# Nanobody edits against a Stomatobaculum thioredoxin family protein

The target was a thioredoxin family protein from Stomatobaculum.

Target sequence: MTVEIKQYGAETCAPCVAIRRKLEEWQQAHPTVIYRYLPIEDHQEEAAQKGILSVPTVIAVIDGTEVAREAGYFSLDKMLTRLERYMKMAGEAES

Starting nanobody, numbered sequentially rather than by an antibody scheme: QVQLVESGGGLVQAGGSLRLSCAASGSSISTSIGGWYRQAPGKQRELVAAISSSGRTKYADSVKGRFTISRDNAKNTVYLQMNSLKPGDTAVYYCNLWSLRSSIYFAYWGQGTQVTVSS

All structures and binding outcomes here were computed, and none was measured.

## CDR3 along the target's loops

The first trial changed the binder's tryptophan 98 to leucine, serine 103 to valine and tyrosine 105 to serine. On the target, Trp98 had rested against Ile40 and residues 52–55, Ser103 against Pro15, and Tyr105 against Ala10, Cys13 and Val55. The change seemed to hurt predicted binding badly. No reliable pose emerged, perhaps because both aromatic side chains shrank at once.

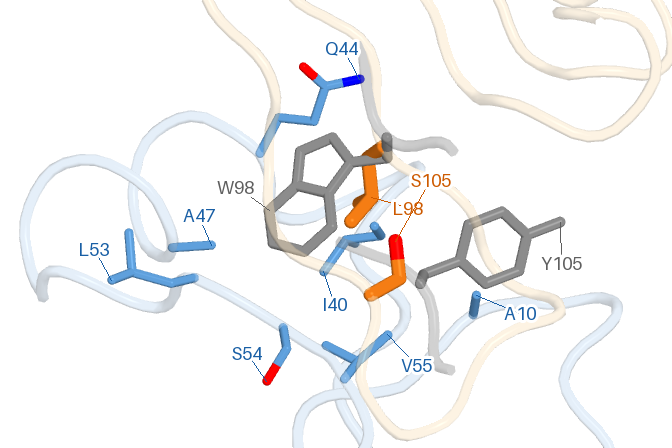
Tryptophan 98 to leucine and tyrosine 105 to serine, overlaid on the earlier pose near target Ile40 and Val55, with old side chains gray, new ones orange and target residues blue. Only one of the repeated predictions is pictured each time, with dashes for its possible hydrogen bonds; the text counts only contacts that most of the models share.

Next came tyrosine 105 to valine alone. Besides packing, Tyr105 had hydrogen-bonded to target Thr12 and paired backbones with Val55. The modelled mutant looked like a wash. Valine lost target Ala10 and Thr12 but kept Cys13 and the backbone pairing, suggesting that the ring was dispensable.

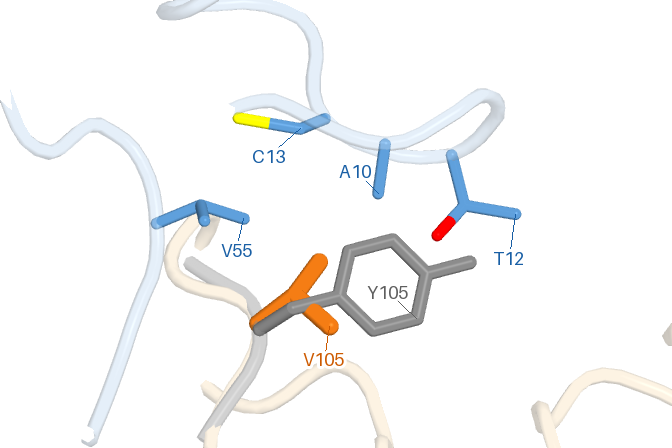
Tyrosine 105 to valine, beside target Thr12, Cys13 and Val55.

The third trial changed leucine 100 to lysine, serine 103 to glycine and phenylalanine 106 to histidine. Leu100 had lacked a steady partner, while Ser103 touched target Pro15 and Phe106 target Ser54. Under these edits, predicted affinity went up, and this design became the template for further edits. Lys100 hydrogen-bonded to the target's Thr12 backbone, His106 stayed against Ser54, and binder Ile104 reached Pro15. Glycine may have let the loop settle closer, though no edit could be credited alone.

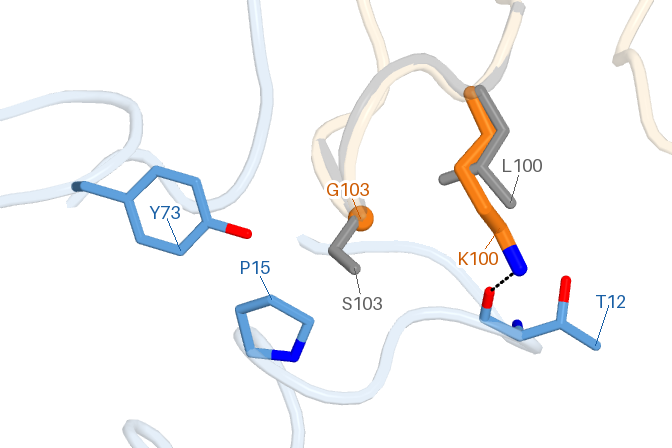
Serine 103 to glycine and leucine 100 to lysine, near target Thr12 and Pro15.

Lysine 58 to arginine, serine 102 to glycine and isoleucine 104 to leucine followed. Lys58 had bonded to the target's Asp42 backbone, Ser102 had used its own backbone to bond to Tyr73, and Ile104 lay against Pro15, Pro56, Gly72 and Tyr73. Once edited, the binder was expected to grip about as tightly as the template, which stayed. Arg58 bonded to the target's Glu41 backbone instead, Gly102 kept its bond, and Leu104 lost only Pro56, so the replacements apparently did similar jobs.

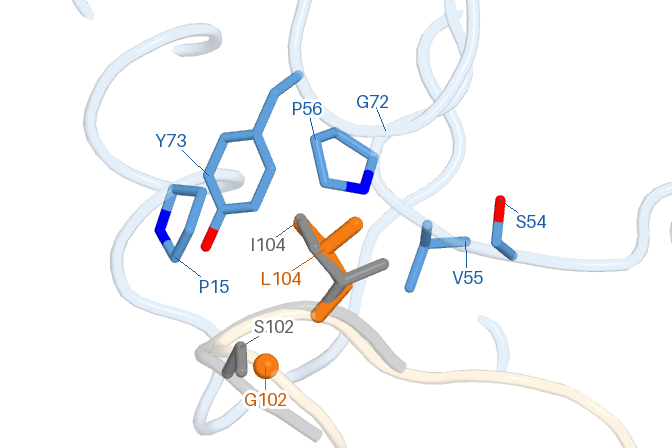
Isoleucine 104 to leucine and serine 102 to glycine, near target Pro15, Gly72 and Tyr73.

## Around target Gln44 and the CDR3 loop

The fifth trial changed glycine 34 to histidine, glycine 35 to threonine and isoleucine 104 to tyrosine. Both glycines had grazed target Gln44, and Ile104 covered the patch around Pro15. In this variant, predicted binding was weaker than in the template. Thr35 gained a hydrogen bond to target Gln44, but binder residues 56, 58 and 102 each lost a polar contact. The added bulk may have nudged the binder aside.

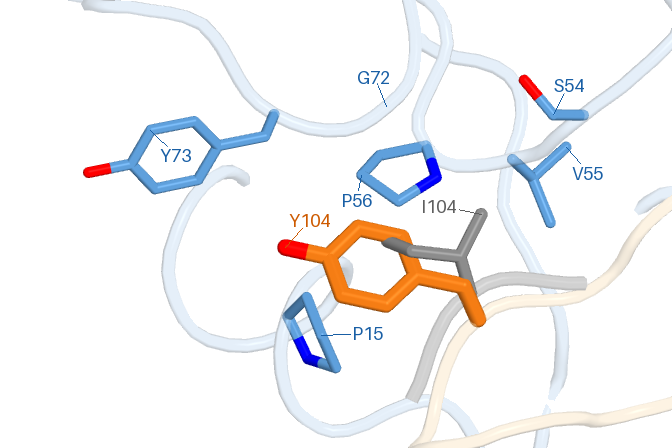
Isoleucine 104 to tyrosine, beside target Pro15, Pro56 and Gly72.

Then came asparagine 96 to lysine, tryptophan 98 to glutamate and tyrosine 105 to proline. Asn96 had brushed target Gln44, while the two aromatics flanked target Val55. The combination was predicted to be highly detrimental. The binder adopted a different pose, with Pro105 against target Tyr86. Glutamate probably suited the hydrophobic site poorly, and proline lacks the amide hydrogen used in backbone pairing.

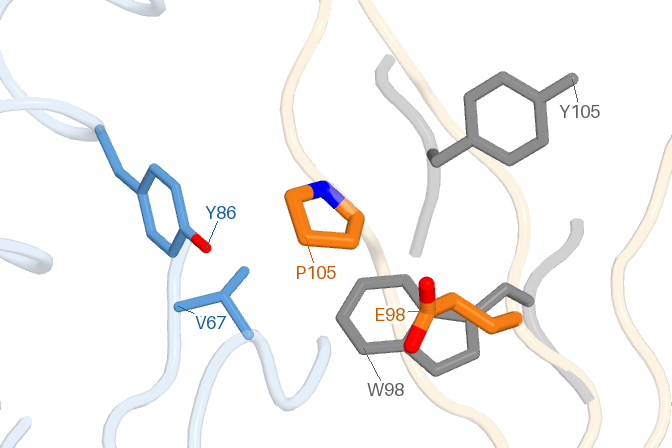
Tyrosine 105 to proline and tryptophan 98 to glutamate, with the old binder overlaid on the new pose near target Val67 and Tyr86.

The seventh trial changed lysine 100 to glycine, serine 102 to aspartate and histidine 106 to phenylalanine. These had contacted target Thr12, Tyr73 and Ser54, respectively. The change seemed to hurt modelled binding greatly. The hydrogen bonds from positions 100 and 102 vanished, and binder Ile104 and Tyr105 lost some packing. Removing the lysine may have loosened the whole loop.

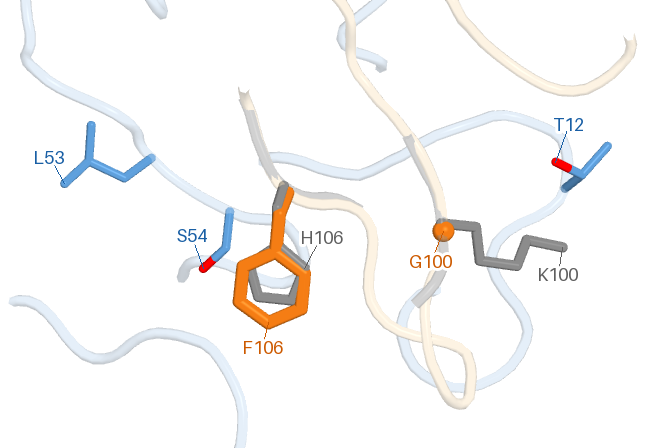
Histidine 106 to phenylalanine and lysine 100 to glycine, near target Thr12 and Ser54.

## The acidic rim and the Leu53–Val55 stretch

Arginine 56 to tyrosine was tried alone. Arg56 had formed salt bridges with target Glu11 and Asp42. In the prediction, the mutant looked no better or worse than the template. Tyr56 found no lasting partner, while the binder's framework gained contacts with target Gln49. Those may have compensated, or the salt bridges may have been worth little, as is common near solvent.

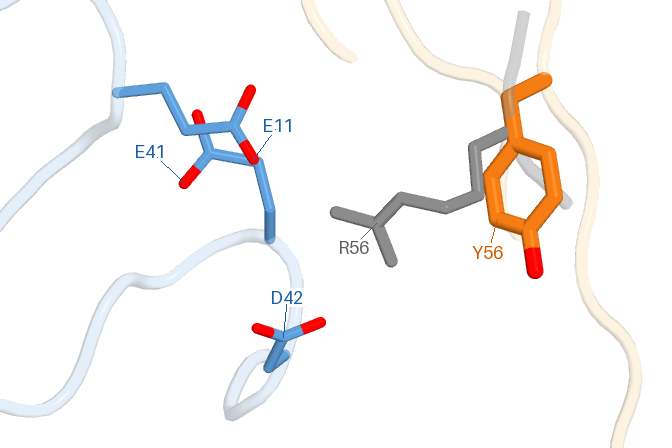
Arginine 56 to tyrosine, near target Glu11 and Asp42.

The ninth trial changed tryptophan 98 to leucine, glycine 103 to phenylalanine and alanine 107 to histidine. Trp98 had spanned target Ile40 and residues 52–55, Gly103 had skimmed Cys13, Pro15 and Tyr73, and Ala107 paired backbones with Leu53. Under these edits, predicted affinity fell steeply, and no dependable pose was found. Loss of Trp98 was again a suspect, though crowding could have contributed.

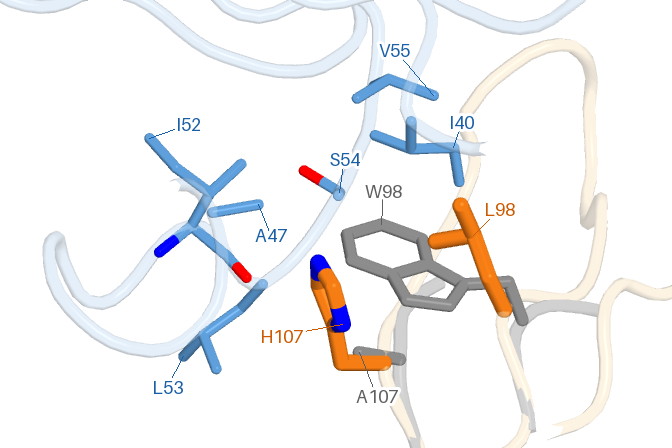
Tryptophan 98 to leucine and alanine 107 to histidine, overlaid on the earlier pose near target Ile40 and Leu53.

Next were lysine 58 to glutamine, lysine 100 to arginine and tyrosine 105 to leucine. The lysines had bonded to the target's backbone at Asp42 and Thr12, and Tyr105 lay beside Cys13 and Val55. The edited binder was expected to hold about as tightly as the template. Gln58 lost its bond, but Arg100 bonded to both backbone and side chain of target Thr12, and Leu105 kept the Val55 pairing. Gains and losses plausibly balanced.

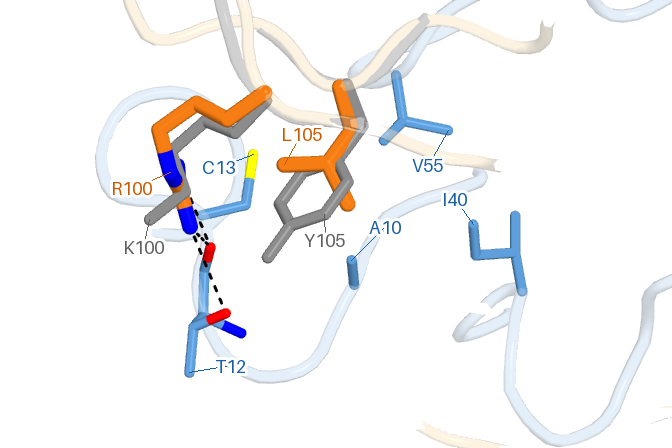
Tyrosine 105 to leucine and lysine 100 to arginine, near target Thr12 and Val55.

The eleventh trial changed isoleucine 33 to valine, arginine 56 to leucine and tyrosine 105 to phenylalanine. Ile33 had touched target Ile40 and Glu41, Arg56 had bridged to Glu11 and Asp42, and Tyr105 had bonded to Thr12. Modelled binding was weaker than in the template. Val33 kept its partners, while the salt bridges and the Thr12 bond disappeared. Each of those losses had been tolerated before, so the contacts left the cause unclear.

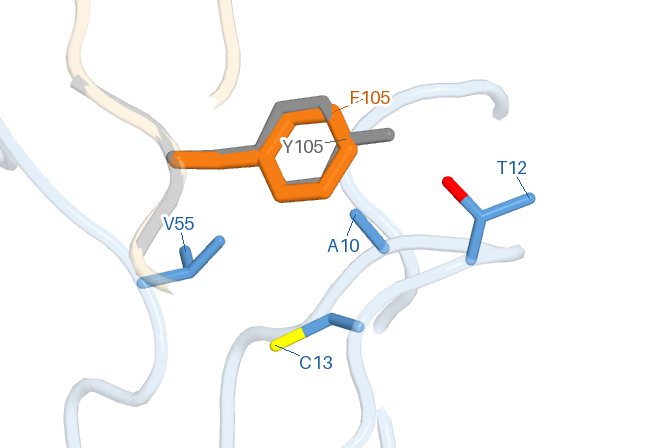
Tyrosine 105 to phenylalanine, beside target Ala10, Thr12 and Cys13.

## Near target Pro15 and Glu41

Glycine 103 to phenylalanine was then tried alone, at a residue that only skimmed the surface around target Pro15. The edit was predicted to be detrimental. Phe103 settled against Pro15, but binder Ile104 lost that contact and His106 left target Ser54. The ring probably displaced its neighbours.

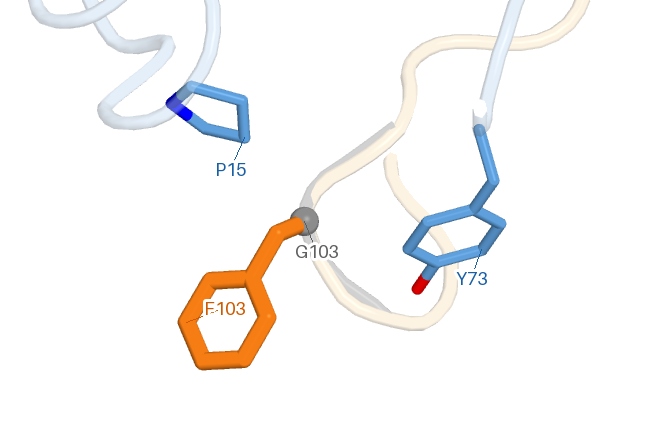
Glycine 103 to phenylalanine, near target Pro15 and Tyr73.

The thirteenth trial changed serine 52, which had only brushed target Glu41, to leucine. The change seemed to help predicted binding, and this design became the template. Leu52 packed against Glu41, presumably along its carbon chain. Binder Lys58 switched from target Asp42 to the Glu41 backbone, Arg56 also released Asp42, and the framework met target Gln49, so a small reseating may have contributed.

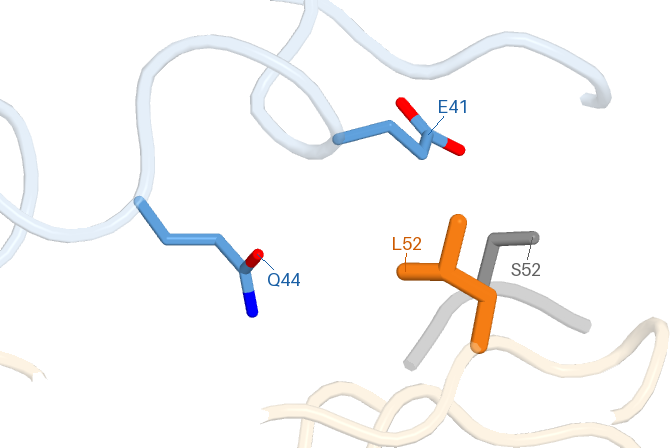
Serine 52 to leucine, near target Glu41 and Gln44.

Serine 102 to threonine followed; in this template the serine had no consistent partner. The modelled mutant looked like a wash and was not kept. Thr102 made a backbone hydrogen bond to target Tyr73, which apparently added little.

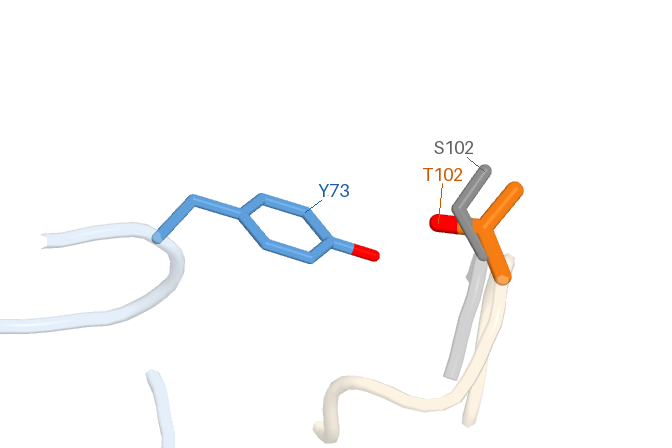
Serine 102 to threonine, beside target Tyr73.

The fifteenth trial changed glycine 103 to methionine, tyrosine 105 to glutamine and alanine 107 to methionine. Gly103 had grazed target Cys13 and Pro15, Tyr105 had bonded to Thr12 and Val55, and Ala107 to Leu53. Under these edits, predicted affinity went down. Both backbone pairings survived, but Gln105 lost target Ala10, Thr12 and Cys13, and Ile104 left Pro56. Met103 pressed on target Pro15, again suggesting crowding.

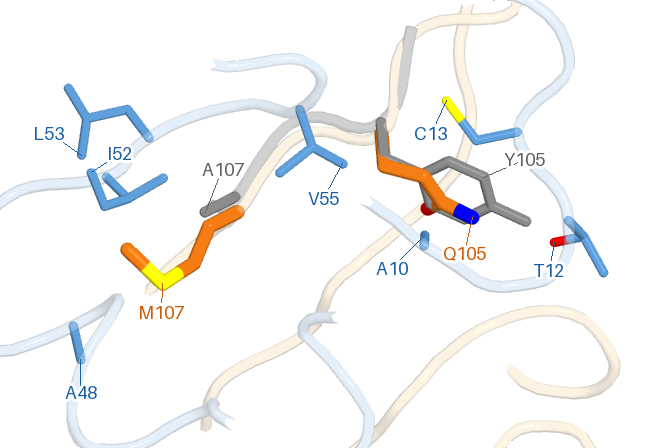
Tyrosine 105 to glutamine and alanine 107 to methionine, near target Thr12, Leu53 and Val55.

## CDR1 and the target's Ala10–Thr12 loop

Then came isoleucine 33 to methionine, serine 102 to aspartate and tyrosine 105 to lysine. Ile33 had rested on target Ile40 and Glu41, Ser102 was unpartnered, and Tyr105 reached Ala10, Thr12, Cys13 and Val55. The edited binder was expected to grip more tightly, and it became the template. Met33 added target Gln44, Asp102's backbone bonded to Tyr73, and Lys105 bonded to Thr12 and the Glu11 backbone while keeping the Val55 pairing. Lysine plausibly suited this polar loop, but the edits were not separated. Binder Leu52 lost its packing, and Tyr37 a hydrogen bond.

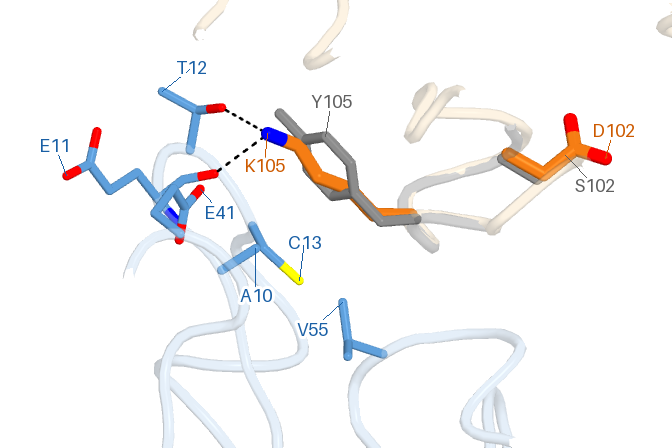
Tyrosine 105 to lysine and serine 102 to aspartate, with target Glu11, Thr12 and Val55.

The seventeenth trial changed methionine 33, lying against target Ile40, Glu41 and Gln44, to leucine. Predicted binding was about as strong as in the template, which stayed. Leu33 touched the same residues, suggesting that either hydrophobic side chain fitted.

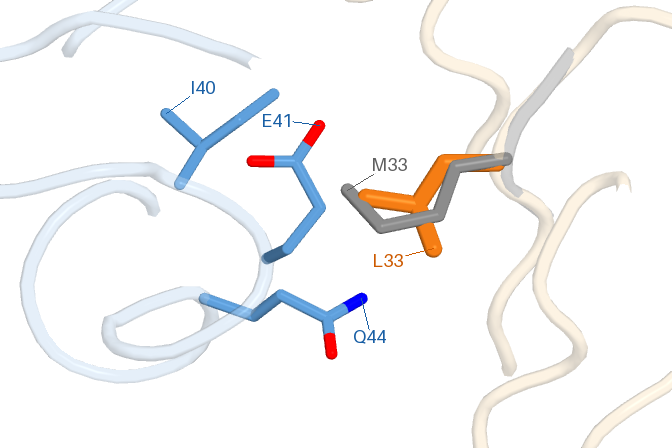
Methionine 33 to leucine, beside target Ile40, Glu41 and Gln44.

## The whole interface

The best design came from the sixteenth trial and carried Met33, Leu52, Lys100, Asp102, Gly103, Lys105 and His106. It was predicted to bind far better than the start, with a confidently modelled interface.

Final sequence: QVQLVESGGGLVQAGGSLRLSCAASGSSISTSMGGWYRQAPGKQRELVAAILSSGRTKYADSVKGRFTISRDNAKNTVYLQMNSLKPGDTAVYYCNLWSKRDGIKHAYWGQGTQVTVSS

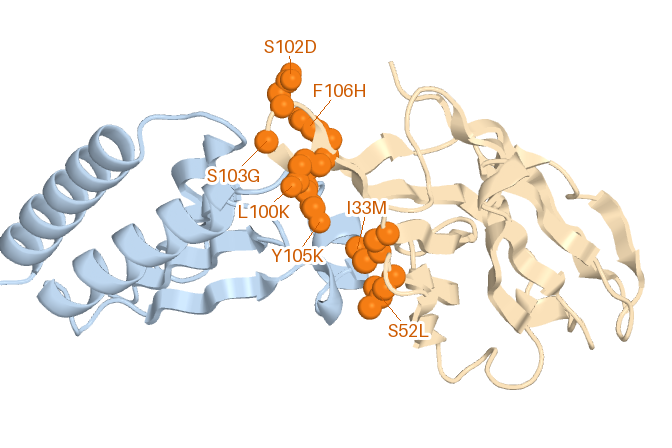
The final complex, with the target pale blue, the binder pale orange and side chains differing from the start as orange spheres.

The predictions favored a CDR3 whose residues 105 and 107 paired backbones with target Val55 and Leu53, with Trp98 covering the hydrophobic patch at target Ile40 and residues 52–55. Near target Thr12, they favored a long basic side chain at binder position 100 and accepted lysine, tyrosine, valine or leucine at 105. Around target Pro15, they favored glycine at binder position 103 and isoleucine or leucine at 104. Beside target Glu41, they favored leucine at binder position 52 and methionine or leucine at 33, while the Arg56 salt bridges appeared optional.

The clearest thing to avoid was bulk at binder position 103. Replacing Trp98, removing the side chain at 100 and placing proline at 105 all accompanied large predicted losses, though only in combination with other edits.